# Side-chain swaps in an antibody Fv directed at YafQ

The target is the bacterial mRNA interferase YafQ.

Target sequence: MQKISISIWMLHVVELLANDKSLEPRHRDHPLTGDWKDHRDCHIKPDLVLIYRKPDAGRLQLVRLGSHSELRW

Starting Fv, numbered sequentially along each chain: VH: QITLKESGPTLVKPTQTLTLTCTVSGFSLTSNSVNWIRQPPGKALEWLGVILGLGFKYYNAAFMSRLTITKDNSKNQVVLTMNNMDPVDTATYYCARNYYEESNLRIDYWGQGTLVTVSS VL: DIQMTQSPSSLSASVGDRVTITCKASQDVYKDLAWYQQKPGKAPKLLIYDASKRHTGVPDRFSGSGYGTDFTFTISSLQPEDIATYFCQQIDEIPLTFGQGTKLEIK

All structures and binding changes described here are computed predictions, not laboratory measurements.

1. The first design has proline in place of light-chain Asp32 and serine in place of light-chain Asp92. The predicted effect on binding is negative. The swaps remove acidic groups from CDR-L1 and CDR-L3, but neither this Fv nor the starting one docks reliably, so contacts cannot explain the loss. The starting Fv remains the working design.

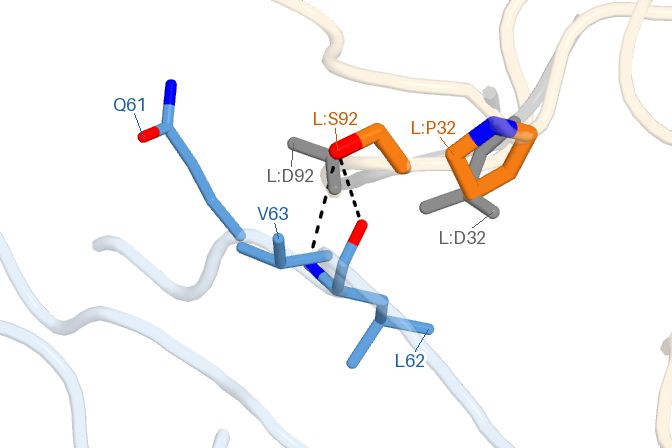
Light-chain Pro32 and Ser92 with target Gln61, Leu62 and Val63, the earlier binder overlaid on the new pose (old side chains gray, new orange, target blue). Dashes in these pictures mark polar contacts in a single prediction; the discussion ignores those that don't recur across predictions.

2. Computed for phenylalanine in place of heavy-chain Tyr100 and alanine in place of light-chain Ile94: essentially unaltered binding. A defined pose does emerge, with heavy-chain Phe100 against target His12 and light-chain Ala94 hydrogen-bonded to target Ile6, backbone to backbone. Neither swap is kept.

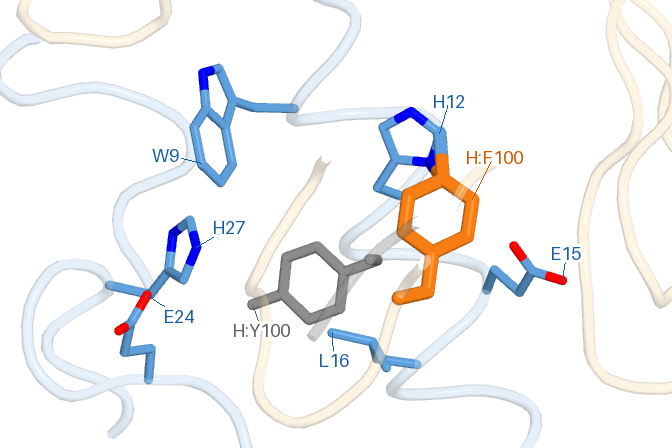
Heavy-chain Phe100 with target Trp9, His12, Glu15 and Leu16.

3. With asparagine in place of heavy-chain Leu52 and arginine in place of light-chain Tyr30, the short version is likely worse binding. CDR-H2 and CDR-L1 both become more polar, but without a dependable pose the cause is unresolved. Both swaps are dropped.

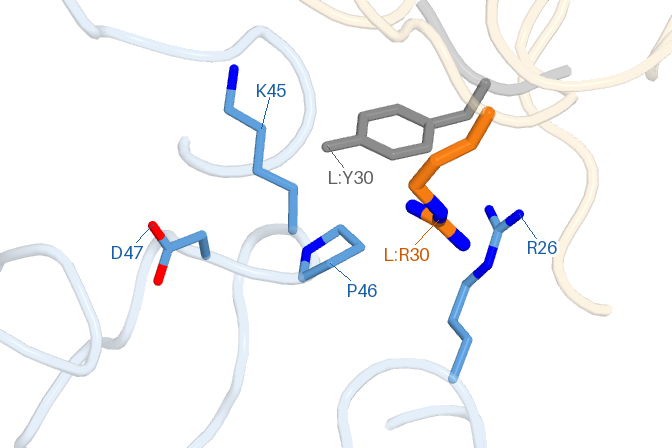
Light-chain Arg30 with target Arg26, Lys45, Pro46 and Asp47.

4. Predicted binding by the design with phenylalanine in place of heavy-chain Tyr100 and leucine in place of light-chain Ile91 resembles that of the working design. These conservative swaps leave the placement on YafQ uncertain and are not adopted.

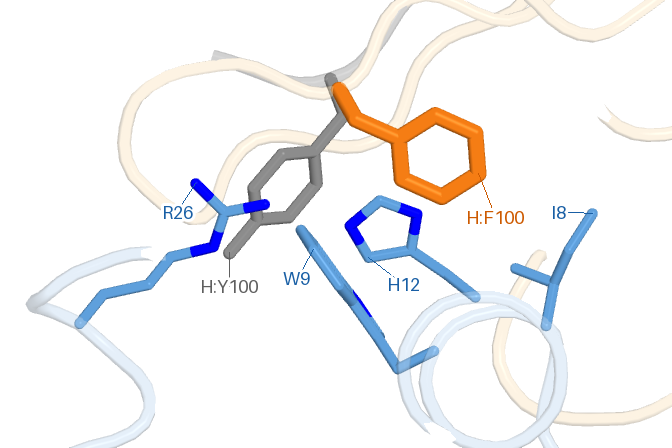
Heavy-chain Phe100 with target Ile8, Trp9, His12 and Arg26, the earlier binder overlaid on the new pose.

5. With phenylalanine in place of heavy-chain Leu52 and methionine in place of heavy-chain Tyr100, the modelled bond with the target is stronger than in the working design. The previously unsettled Fv now sits on a YafQ helix. Phe52 in CDR-H2 lies against target Ile8, Leu11, His12 and Glu15. Met100 in CDR-H3 meets target Ile8, Trp9 and His12, and its backbone hydrogen-bonds to target Arg26. A flat ring and a flexible nonpolar chain plausibly suit this largely hydrophobic face. Both are carried forward.

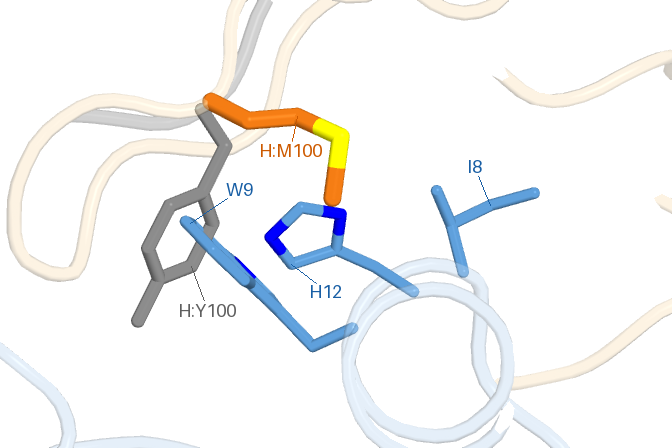
Heavy-chain Met100 with target Ile8, Trp9 and His12, the earlier binder overlaid on the new pose.

6. Aspartate in place of both heavy-chain Phe56 and Tyr58 is expected to weaken binding greatly. The first ring rested on target Glu15 and Ala18, the second on target Leu11, and without them the Fv loses its defined pose. Lost nonpolar contact and repulsion from target Glu15 are plausible causes. The working design stands.

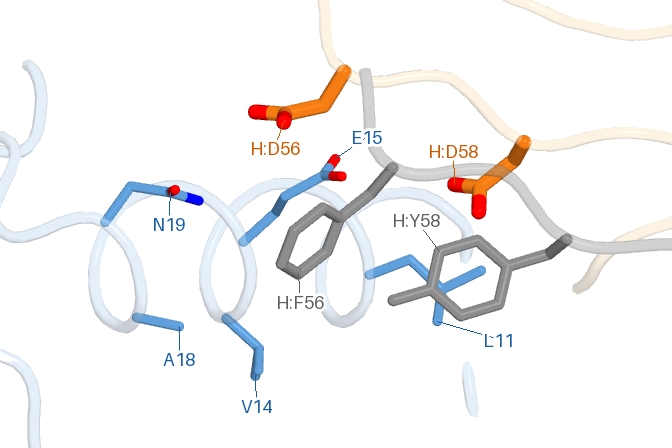
Heavy-chain Asp56 and Asp58 with target Leu11, Val14, Glu15 and Ala18.

7. The predicted effect of leucine in place of heavy-chain Asn98 and threonine in place of light-chain Ile94 is positive. Heavy-chain residue 98 only grazes target Ile8 in either form. Light-chain Thr94 keeps the backbone pairing with target Ile6 and adds a hydroxyl bond to that backbone, while its packing moves from target Ile6 and Leu11 to Ile8. The extra bond may help, though its share is not isolated. Both swaps are kept.

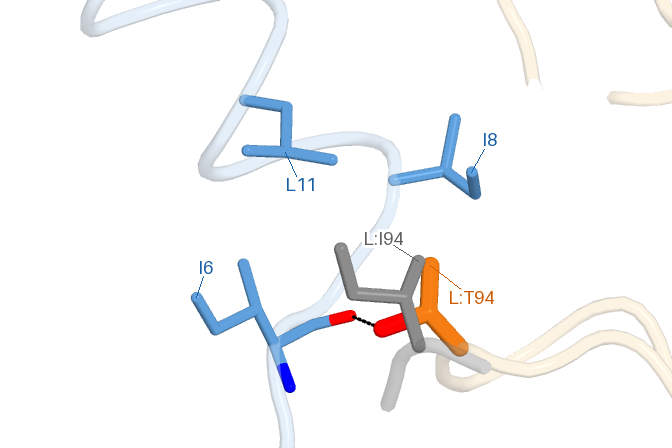
Light-chain Thr94 with target Ile6, Ile8 and Leu11.

8. Computed for tyrosine in place of heavy-chain Phe52 and glutamate in place of heavy-chain Gly53: weaker binding. The tyrosine preserves the ring contacts and adds a hydrogen bond to the backbone of target Ile8. Where glycine merely brushed target Glu15, however, glutamate brings a like charge close, so repulsion may contribute. Neither is retained.

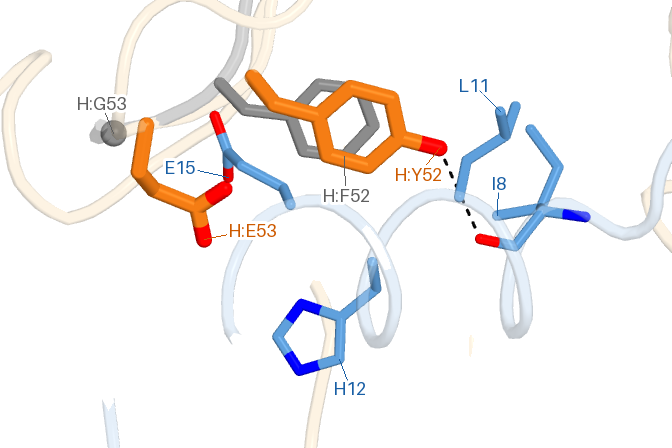
Heavy-chain Tyr52 and Glu53 with target Ile8, Leu11, His12 and Glu15.

9. Valine in place of heavy-chain Tyr58 and serine in place of light-chain Glu93 amount, in short, to likely no change. The valine still reaches target Leu11 but not Ile6, and the serine touches target Ser5 without glutamate's hydrogen bond. Those contacts may be dispensable, or offset as heavy-chain Leu54 meets target Leu16. The working design is unchanged.

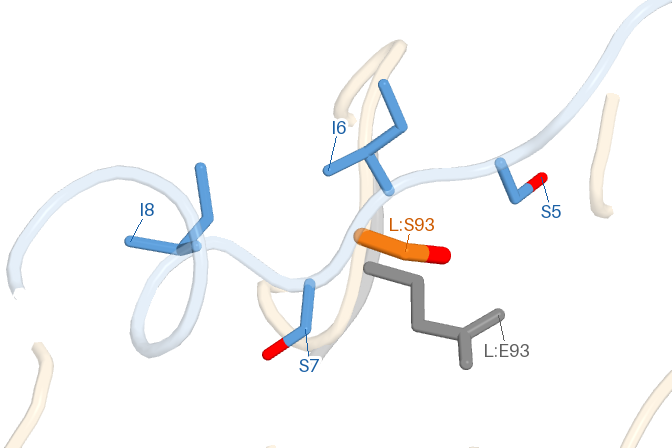
Light-chain Ser93 with target Ser5, Ile6, Ser7 and Ile8.

10. Predicted binding with tyrosine in place of heavy-chain Phe52 and valine in place of heavy-chain Leu98 trails far behind that of the working design. The phenylalanine covered target Leu11, His12 and Glu15, whereas the leucine hardly reached target Ile8. The new Fv has no reliable pose to show which swap is costly, and both are discarded.

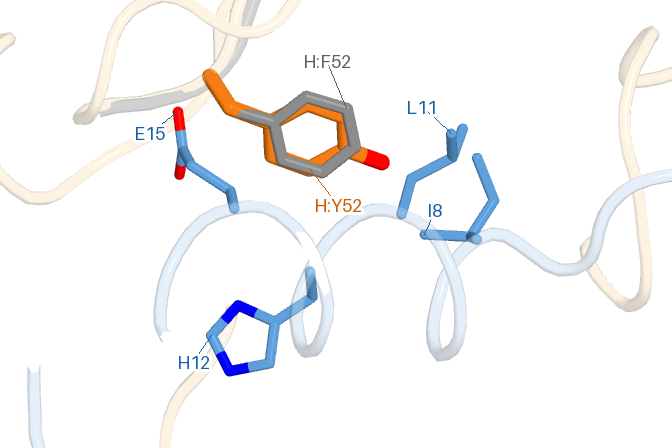
Heavy-chain Tyr52, overlaid on the earlier pose, with target Ile8, Leu11, His12 and Glu15.

11. With leucine in place of heavy-chain Phe56 and glycine in place of heavy-chain Ser103, the modelled bond with YafQ is stronger than in the working design. The leucine trades contact with target Val14 and Ala18 for Leu11, keeping both the packing and the backbone hydrogen bond at target Glu15. Heavy-chain residue 103 stays at the fringe of target Trp9 and Arg26. Better nonpolar fit or a freer CDR-H3 could account for the gain, and both swaps go forward.

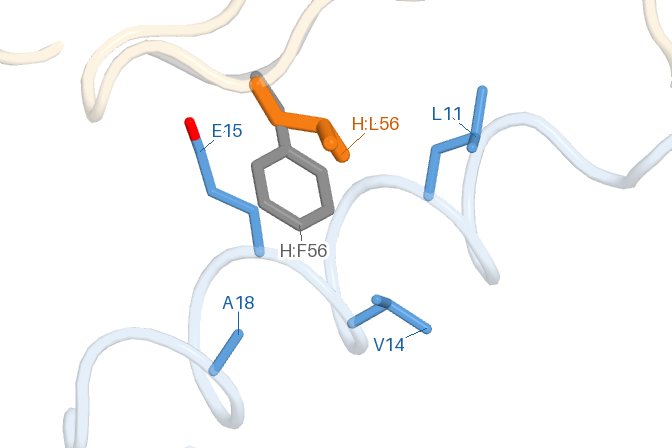
Heavy-chain Leu56 with target Leu11, Val14, Glu15 and Ala18.

12. Arginine in place of heavy-chain Leu54, with tryptophan in place of heavy-chain Glu102, is expected to weaken binding sharply. Arginine retains leucine's contacts with target Glu15, Asn19 and Lys21, but sets a positive charge beside that lysine, probably at a cost. The glutamate skimmed target Arg26, while the tryptophan finds no lasting partner. Neither is kept.

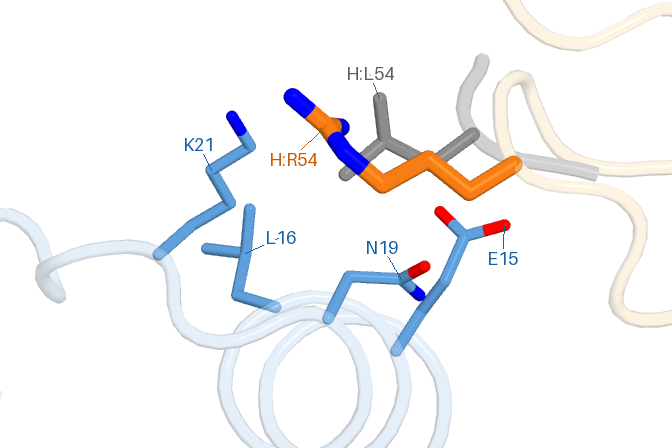
Heavy-chain Arg54 with target Glu15, Leu16, Asn19 and Lys21.

13. The predicted effect of arginine in place of heavy-chain Leu54 and leucine in place of heavy-chain Tyr58 is strongly negative. The pose shifts, and the arginine leaves target Asn19 and Lys21 for Ala18. The new leucine gains target Ile8 but lacks tyrosine's bond to the backbone of target Ile4. Heavy-chain Gly55 and Leu56 lose their backbone bonds to target Glu15, which new CDR-H3 contacts apparently cannot offset. The swaps are dropped.

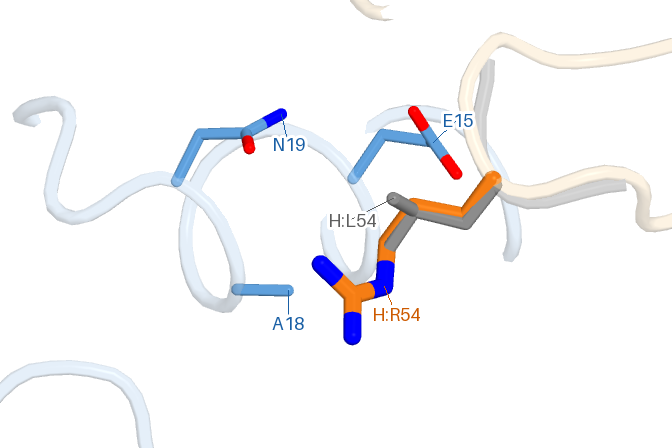
Heavy-chain Arg54 with target Glu15, Ala18 and Asn19, the earlier binder overlaid on the new pose.

14. Computed for valine in place of heavy-chain Leu54 and leucine in place of light-chain Ile91: much weaker binding. The shorter valine misses target Lys21, and heavy-chain residues 54 to 56 lose their backbone bonds to target Glu15, although CDR-H3 gains others to target His12 and Glu24. Light-chain residue 91 remains marginal to target Ile8, so a disturbed CDR-H2 seems the likelier cause. The working design stands.

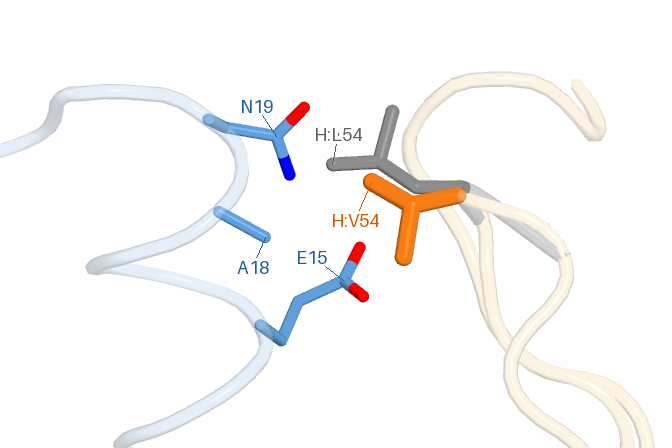
Heavy-chain Val54 with target Glu15, Ala18 and Asn19, the earlier binder overlaid on the new pose.

15. For tryptophan in place of heavy-chain Leu105 and leucine in place of light-chain Glu93, the short version is likely better binding. The broad indole keeps target Ile8 and Trp9 and extends to His12, which heavy-chain Phe52 and Met100 relinquish. Light-chain Leu93 rests on target Ser7, whereas glutamate bonded to target Ser5 and touched Ile6. Heavy-chain Leu98 also closes onto target Ile8. The helix may be more snugly covered, and both swaps are adopted.

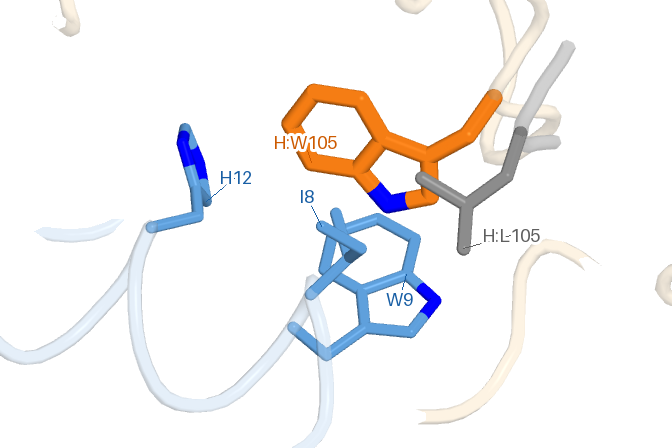
Heavy-chain Trp105 with target Ile8, Trp9 and His12.

16. Predicted binding with asparagine in place of heavy-chain Tyr58 and alanine in place of light-chain Thr94 resembles that of the working design. The asparagine retains only target Leu11, and the alanine only the backbone pairing with target Ile6. The lost hydroxyl bonds to the target backbone at Ile4 and Ile6 therefore seem inessential. Neither swap is taken up.

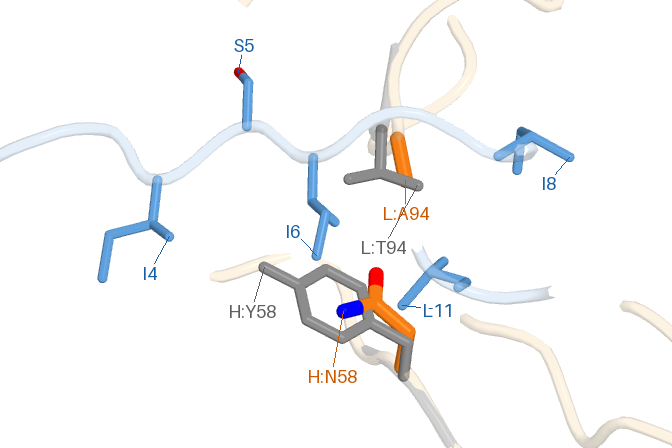
Light-chain Ala94 and heavy-chain Asn58 with target Ile4, Ser5, Ile6, Ile8 and Leu11.

17. With valine in place of heavy-chain Leu98 and isoleucine in place of light-chain Thr94, the modelled bond is far weaker than in the working design. The valine loses target Ile8, and heavy-chain Met100 leaves target Trp9. The isoleucine keeps the backbone pairing but exchanges threonine's other hydrogen bonds for contact with target Ile6, Ile8 and Leu11. Valine may be too short, or isoleucine too bulky, and both are rejected.

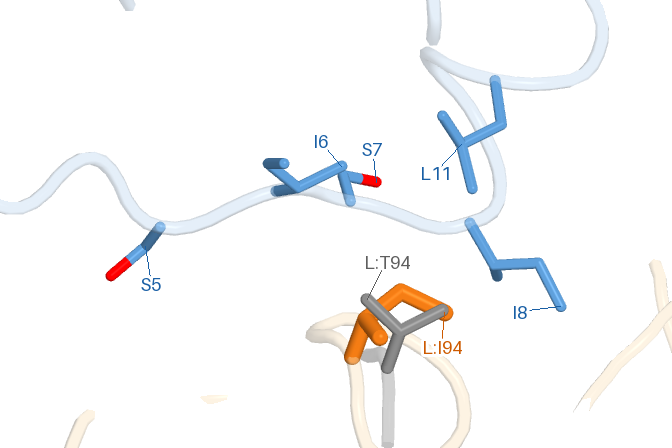
Light-chain Ile94 with target Ser5, Ile6, Ser7, Ile8 and Leu11.

The best design overall is design 15, carrying heavy-chain Phe52, Leu56, Leu98, Met100, Gly103 and Trp105 with light-chain Leu93 and Thr94. It is predicted to bind far better than the starting Fv, through an interface modelled with moderate confidence.

Its sequence: VH: QITLKESGPTLVKPTQTLTLTCTVSGFSLTSNSVNWIRQPPGKALEWLGVIFGLGLKYYNAAFMSRLTITKDNSKNQVVLTMNNMDPVDTATYYCARLYMEEGNWRIDYWGQGTLVTVSS VL: DIQMTQSPSSLSASVGDRVTITCKASQDVYKDLAWYQQKPGKAPKLLIYDASKRHTGVPDRFSGSGYGTDFTFTISSLQPEDIATYFCQQIDLTPLTFGQGTKLEIK

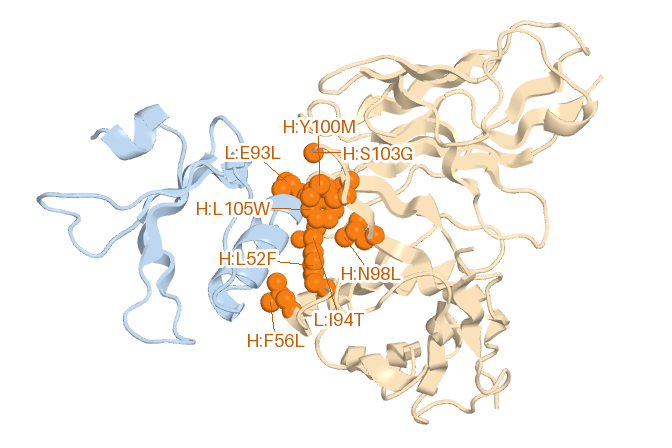
The whole final complex, with YafQ pale blue, the Fv pale orange and side chains that differ from the start as orange spheres.

Because swaps came in pairs, preferences at single positions remain inferences. The predictions favor nonpolar cover for the YafQ helix: heavy-chain Leu98, Met100 and Trp105 over target Ile8, Trp9 and His12, and heavy-chain Phe52 and Leu56 over target Leu11 and Glu15. They also favor leucine at heavy-chain position 54, with the CDR-H2 backbone bonded to target Glu15. Light-chain Asp92 and Thr94 pair with the target backbone at Ile8 and Ile6, and the aspartate forms a salt bridge with target Lys45. A small side chain appears sufficient at light-chain position 94, and heavy-chain position 58 tolerates valine or asparagine. The predictions argue against acidic residues in CDR-H2 near target Glu15 and, in the heavy chain, against arginine or valine at 54, tyrosine at 52 and valine at 98.